# Substitutions in a minibinder against a DUF4259 protein

Let's begin with the surface the binder covers. Our target is a DUF4259 domain-containing protein from Streptosporangiales, and the site joins its N-terminal loop to a helical stretch where hydrophobic and acidic side chains sit together. Every structure and binding outcome we discuss is a computer prediction, not a measurement.

Here is the target: MGAWDYGPFDNDGALDLLGELDGVDDVAAAVTRAMREMLDADDYIEGPDMSGAVAVACLVAARRSRSPEAGNASTWLTANPFDVSDDLRKLAAETLERALRPDDNELYDLWAEAEALDIWTTRLQPYRTALR

And here is the starting 72-residue minibinder: MSEELRELLEEARRFIREKLESGNLSVPVIAFRIAQIKRRVARRAEDEETRREAYDILDELLREVKERAAAQ

The two are predicted to dock like this:
Amino acid sequence: MGAWDYGPFDNDGALDLLGELDGVDDVAAAVTRAMREMLDADDYIEGPDMSGAVAVACLVAARRSRSPEAGNASTWLTANPFDVSDDLRKLAAETLERALRPDDNELYDLWAEAEALDIWTTRLQPYRTALR
Amino acid sequence: MSEELRELLEEARRFIREKLESGNLSVPVIAFRIAQIKRRVARRAEDEETRREAYDILDELLREVKERAAAQ
């Protein structure tokens, strides 16, 4: 199980985490916890875990910018309303910056091996911009 | 070769077949999937010979994809 395209929601790690968080009472707290768990890791971060954190950070970006998403992300956002505090914005921005660092980062290593870091990074840029 | 490893190799073949049938043959996306499968192979292979055999098969699959993409 893995990725089928370059976008932040085009992978099983993303969809698995979105499914786990669907319908929770405090969505902002749940997305915060997911990102914190990744950021607080002391060792190698496996691809599905990083992919999930990236997806959640991109959901925060999409909620903040009010830009339409498609497919699973749009459905999830409609079903799971939440407000984006400044702290949550900063955490999501930090999460995306962590995903782009090579240290202890399987997702990064996989896109590097695929010789597609530039493609993958470019697909994240609108979300990073929305979190500024 | 164990049944688990054979299933991983078949996952790679199935993914490539699906991309070919949909007309969305993307070399980097397939390379990513193959790299991911290789890591799962490395965790499950009984010994170096089995790992190398599986890797050789996966490398050949990627080589064939690259050739098909170049031929258009």
């Amino acid at each position: 199980m893995g990725a089928w395209d370059y976008g932040p929601f085009d992978n099983d790690g993303a969809l698995d985490l979105l499914g786990e968080l669907d319908g929770v009472d405090d969505v902002a707290a749940a997305v915060t916890r997911a990102m914190r768990e990744m950021l607080d890791a002391d060792d190698y971060i496996e691809g599905p875990d990083m992919s999930g954190a990236v997806a959640v950070a991109c959901l925060v970006a999409a909620r903040r910018s009010r830009s339409p998403e498609a497919g699973n992300a749009s459905t999830w956002l409609t079903a799971n309303p939440f407000d984006v505090s400044d702290d949550l914005r900063k955490l999501a921005a930090e999460t995306l910056e962590r995903a782009l660092r090579p240290d202890d980062n399987e997702l990064y290593d996989l896109w590097a091996e695929a010789e597609a870091l530039d493609i993958w990074t470019t697909r994240l840029q609108p979300y990073r911009t929305a979190l500024r | 070769m164990s049944e688990e490893l054979r299933e991983l190799l078949e996952e790679a073949r199935r993914f490539i077949r699906e991309k070919l049938e949909s007309g969305n043959l993307s070399v980097p996306v397939i390379a990513f999937r193959i790299a991911q499968i290789k890591r799962r192979v490395a965790r499950r292979a009984e010994d170096e010979e089995t790992r190398r055999e599986a890797y050789d098969i996966l490398d050949e699959l990627l080589r064939e994809v690259k050739e098909r993409a170049a031929a258009q």

The binder's second helix makes most of the contacts, with target M1 to Y6 on one side and target E106 to A114 on the other. Substitutions are always in the binder, and each trial is compared with the parent sequence, the best design up to that point.

## Trial 1: R to K at position 40

Putting K at position 40, in the second helix, is predicted to be damaging. R40 only grazes target M1, and K40 has no lasting contact. Binder R33 also stops packing against target G2. The charge is conserved, and these small changes don't fully explain the drop.

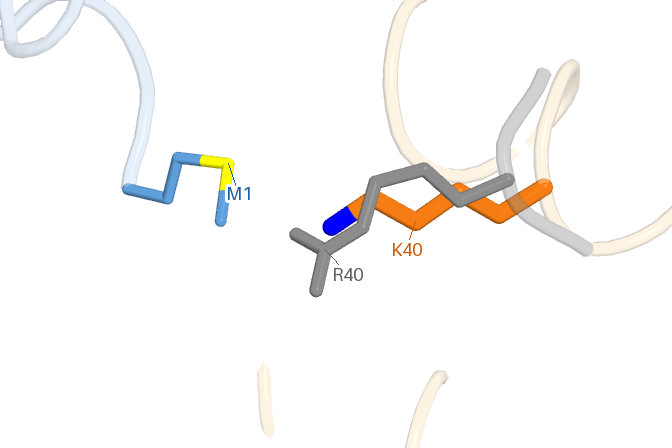
R to K at position 40 near target M1, with the old side chain gray, the new one orange and target residues blue. Dashes in these pictures mark polar contacts in a single prediction; a bond that most other predictions lack is treated as absent in the text.

## Trial 2: A to R at position 35

With R at position 35, in the same helix, predicted binding is sharply reduced. Both side chains pack against target E113, and the arginine forms no salt bridge. The contacts leave the loss unexplained, though a long side chain may crowd this spot.

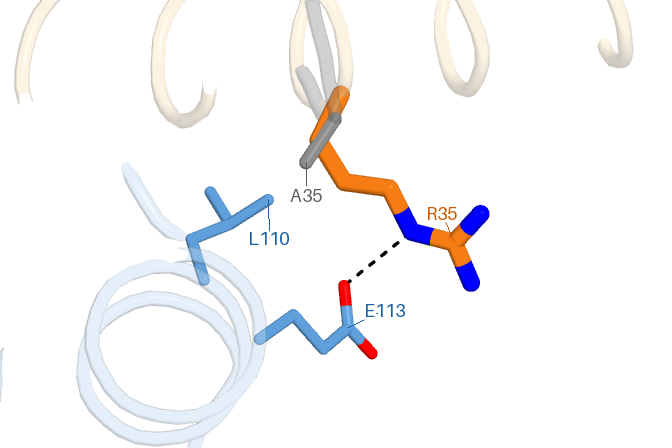
A to R at position 35, with target L110 and E113.

## Trial 3: Q to E at position 36

E at position 36, one turn along, comes out ahead in the prediction. It keeps glutamine's packing on target L110 and adds a hydrogen bond to the backbone of target G2. A carboxylate is a good acceptor for backbone NH groups, which may explain the gain. E36 joins the parent sequence.

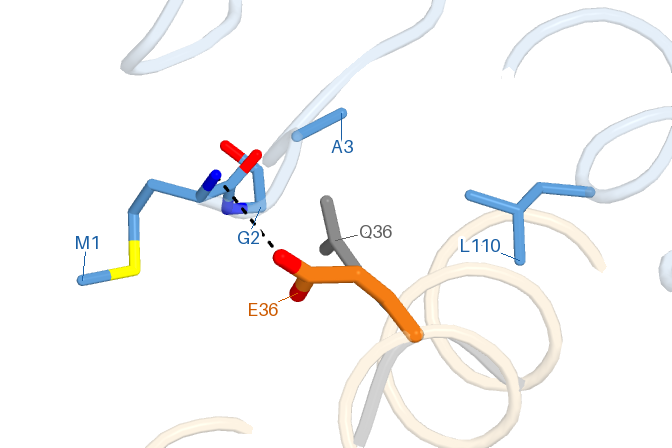
Q to E at position 36, with target M1, G2, A3 and L110.

## Trial 4: A to G at position 31

G at position 31, early in the second helix, ranks far lower. Alanine's methyl group rests against target A114, which glycine hardly reaches. Binder F15 and K19 also lose their contacts with target W4, and binder R33 its hydrogen bond to target A3. Lost packing and a more flexible helix could both contribute.

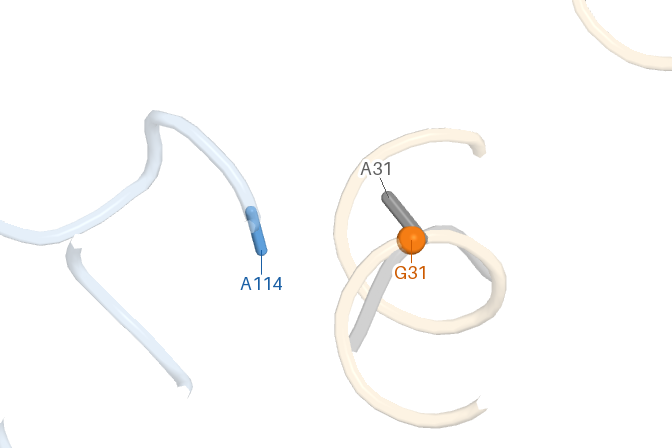
A to G at position 31, with target A114.

## Trial 5: R to H at position 39

H at position 39 is predicted to be tolerated. This second-helix arginine hydrogen-bonds to target Y44 and forms a salt bridge with target E106. Histidine instead hydrogen-bonds to target E106 and E113, still packing on E106 and L110. The exchange seems even, and the parent sequence keeps R39.

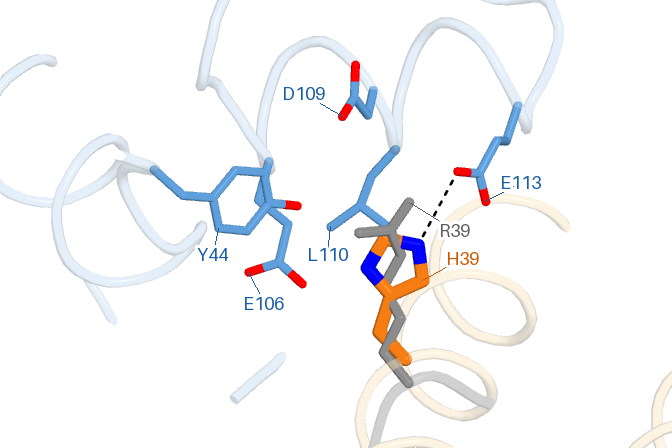
R to H at position 39, with target Y44, E106, L110 and E113.

## Trial 6: K to F at position 19

With F at position 19, in the first helix, predicted binding is essentially unchanged. Lysine's hydrogen bond to the backbone of target W4 gives way to packing on that residue, while binder F15 loses its own W4 contact. One ring may simply replace another. K19 stays.

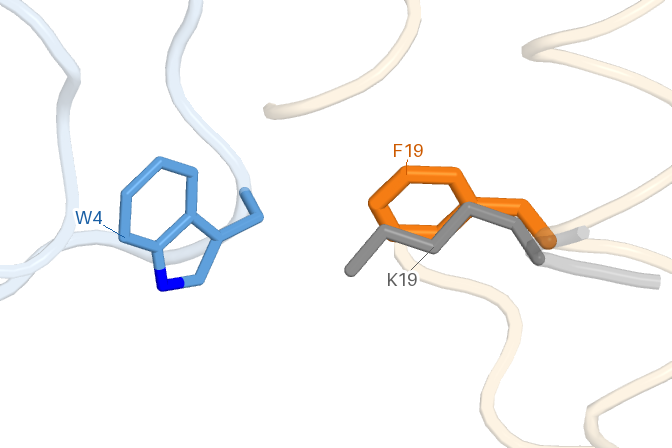
K to F at position 19, with target W4.

## Trial 7: A to W at position 31, F to K at position 32, R to N at position 43

Together, W31, K32 and N43 in the second helix are predicted to be severely damaging. In the parent sequence, A31 meets target A114, F32 packs among target A3, L107, L110 and W111, and R43 pairs with target E106. The variant cannot be placed reliably, so its contacts are unknown. Added bulk, a charge in a hydrophobic patch and a lost salt bridge are all possible causes.

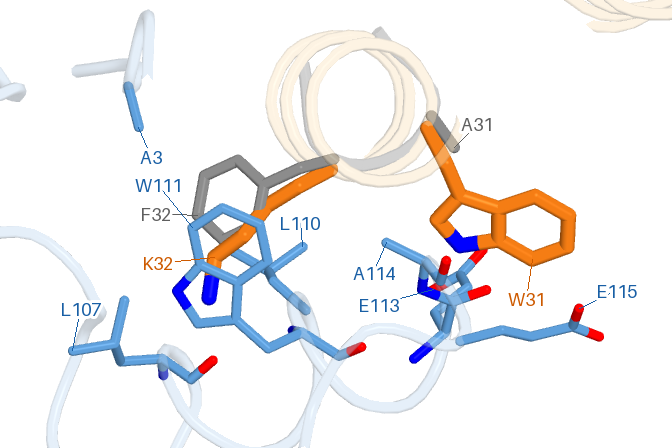
A to W at position 31 and F to K at position 32, laid onto the earlier design's pose, with target L107, L110, W111 and A114.

## Trial 8: S to N at position 26, R to Y at position 39, R to V at position 43

The variant with N26, Y39 and V43 comes out far behind in the prediction. In the binder's loop, N26 preserves serine's hydrogen bond to target Y6. Y39 packs on target E106, D109 and L110, but both arginines' salt bridges to E106 disappear, along with the hydrogen bond to target Y44. Binder K38 gains a salt bridge to target E113, while contacts with target G2 and W4 are lost. Leaving E106 unpaired may be costly, but no substitution is isolated here.

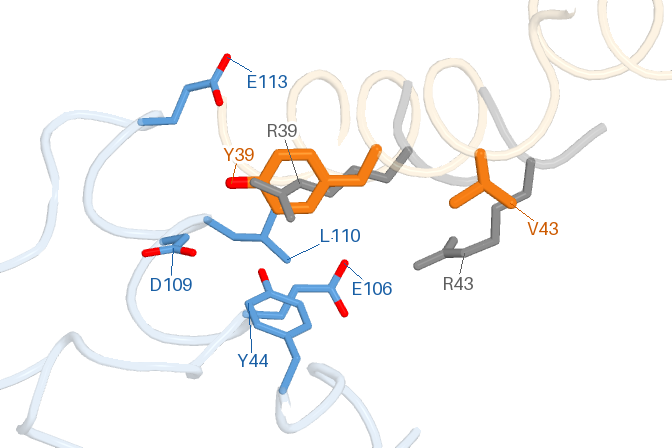
R to Y at position 39 and R to V at position 43, with target Y44, E106, D109 and L110.

## Trial 9: S to V at position 26, A to L at position 31, R to L at position 40

Combining V26, L31 and L40 ranks much lower. V26 packs on target Y6 but cannot make serine's hydrogen bond, L31 still meets target A114, and L40 loses the faint touch on target M1. Crowding at position 31 is plausible, though any of the three could be responsible.

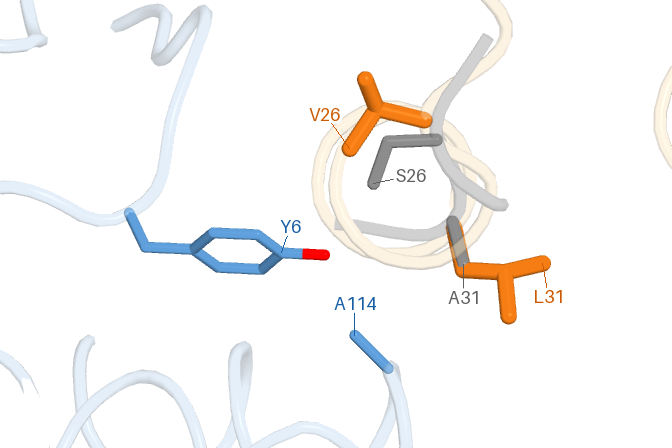
S to V at position 26 and A to L at position 31, with target Y6 and A114.

## Trial 10: V to I at position 29

I at position 29, near the start of the second helix, is predicted to be advantageous. Valine packs on target W4, D5 and Y6, and isoleucine also reaches target W111. Its extra carbon apparently helps bridge the target's loop and helix. We carry I29 forward.

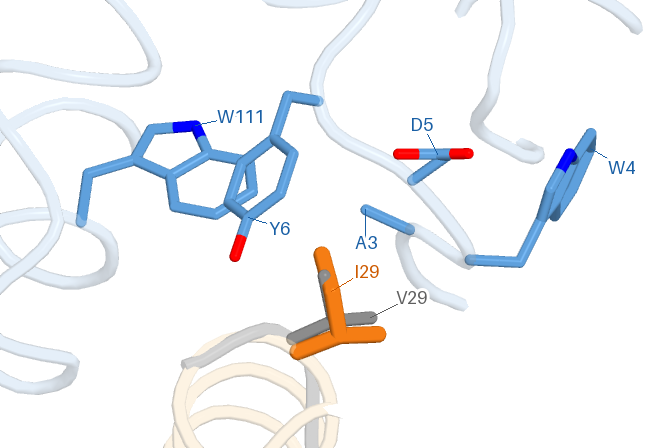
V to I at position 29, with target W4, D5, Y6 and W111.

## Trial 11: K to R at position 19

R at position 19 leaves predicted binding about the same. Both basic side chains hydrogen-bond to the backbone of target W4, so either donor seems to serve. The parent sequence keeps K19.

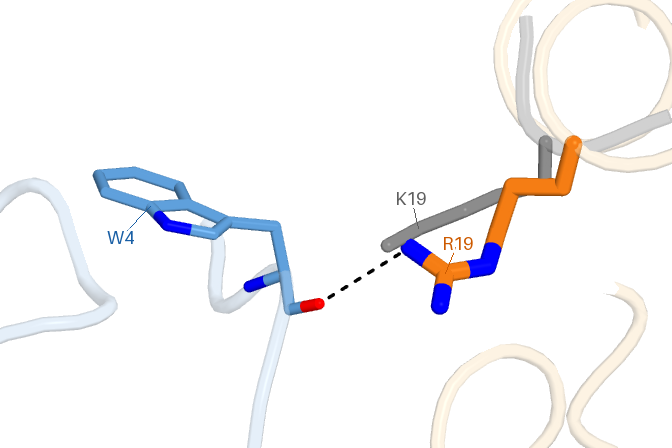
K to R at position 19, with target W4.

## Trial 12: F to W at position 32, R to V at position 33, E to I at position 36

With W32, V33 and I36 in the second helix, predicted binding is greatly reduced. The parent sequence has F32 in the hydrophobic patch, R33 against target G2 and A3, and E36 on target L110. No trustworthy binding arrangement emerges for the variant. Valine and isoleucine lack side-chain hydrogen bonding and are less suited to helices, but we cannot assign the blame.

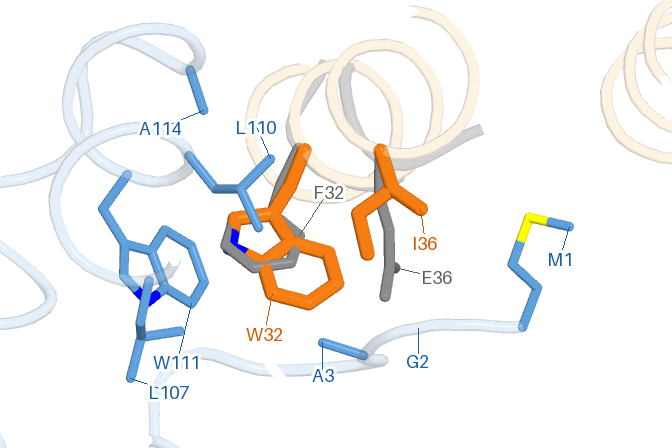
F to W at position 32 and E to I at position 36, with target G2, A3, L110 and W111.

## Trial 13: S to E at position 26, F to W at position 32, R to H at position 39

The combination of E26, W32 and H39 ranks higher and becomes the parent sequence. E26 keeps the hydrogen bond to target Y6 and adds packing there. W32 retains contact with target A3, L110 and W111, trading L107 for G2. H39 replaces arginine's salt bridges with hydrogen bonds to target E106 and E113, and binder R43 pairs with E106. Meanwhile, binder F15 and K19 let go of target W4, and binder R33 stops packing on target G2.

H39 alone made little difference earlier, which points toward E26, W32 or the combination. Notice, too, that W32 can evidently be accommodated, despite trial 12.

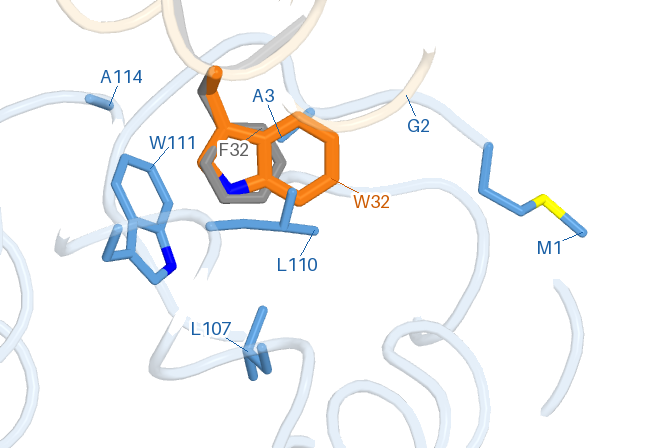
F to W at position 32, with target G2, A3, L107, L110 and W111.

## Trial 14: H to S at position 39

S at position 39 is predicted to be highly damaging. Serine still hydrogen-bonds to target E106, but loses histidine's bond to target E113 and its packing on E106, L110 and E113. It is probably too short to span this surface.

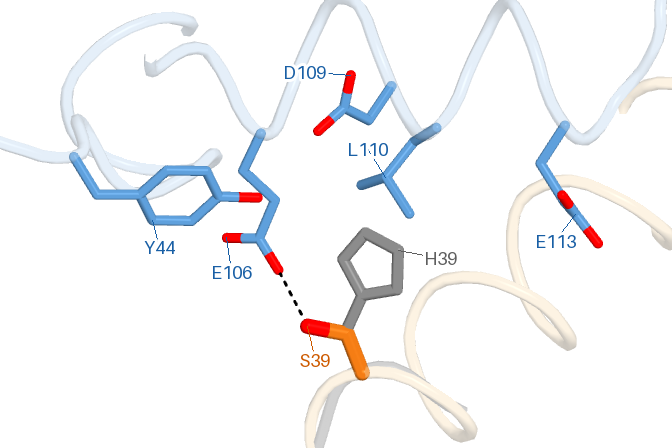
H to S at position 39, with target E106, L110 and E113.

## Trial 15: I to T at position 29

T at position 29 falls far behind in the prediction. It still packs on target W4, D5 and Y6 but no longer reaches W111, and binder E36 loses its hydrogen bond, now to the backbone of target M1. Valine also fell short of W111, so a hydroxyl among aromatic rings may add to the cost.

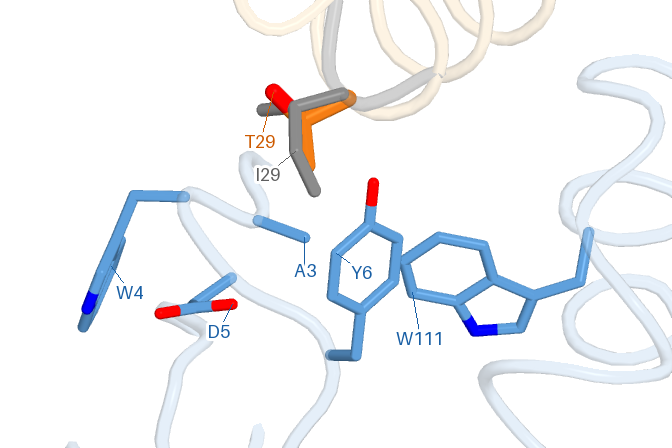
I to T at position 29, with target W4, D5, Y6 and W111.

## Trial 16: E to F at position 36

F at position 36 is predicted to be tolerated. It loses the backbone hydrogen bond to target M1 but still packs on M1 and L110. Binder W32 gains contact with M1, and binder R40 and R43 form new salt bridges to target E106 and E46, respectively, perhaps compensating. E36 stays.

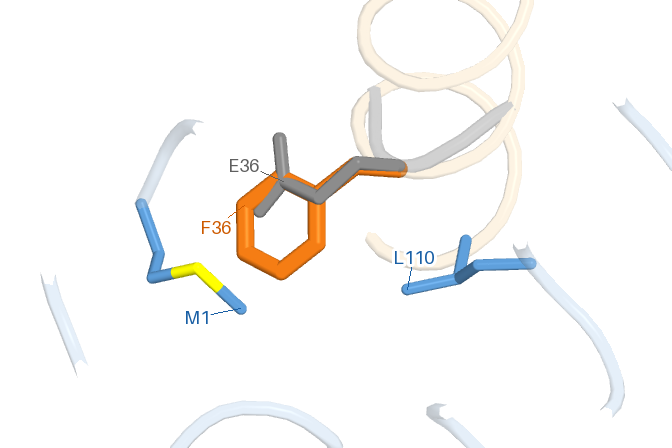
E to F at position 36, with target M1 and L110.

## What this target wants from a binder

The best design comes from trial 13 and carries E26, I29, W32, E36 and H39. It ranks far higher than the start, with a confidently predicted interface.

Its sequence is: MSEELRELLEEARRFIREKLESGNLEVPIIAWRIAEIKHRVARRAEDEETRREAYDILDELLREVKERAAAQ

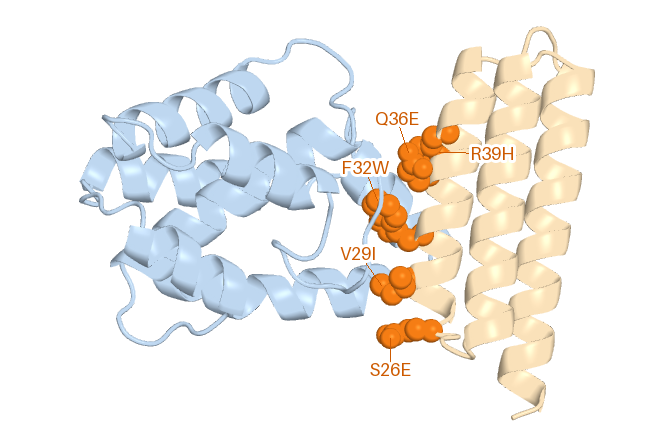
The final complex, with the target pale blue, the binder pale orange and side chains that differ from the start as orange spheres.

The predictions favor a helix with a hydrophobic center: isoleucine at binder position 29, bridging target W4, Y6 and W111, and an aromatic ring at 32, against target L110 and W111. Beside them, alanine is preferred at 31 and 35, facing target A114 and E113.

Around that center, they favor a hydrogen-bonding residue at 26, beside binder P28 on target Y6, and glutamate or phenylalanine at 36, against target M1 and L110. Histidine or arginine at 39 suits target E106 and E113, with arginine at 43 supporting it. Position 19 is permissive.

The predictions argue against glycine at 31, arginine at 35, threonine at 29, serine at 39 and lysine at 40. Bulk at 31 and charge at 32 also look risky, though both appear only alongside other substitutions.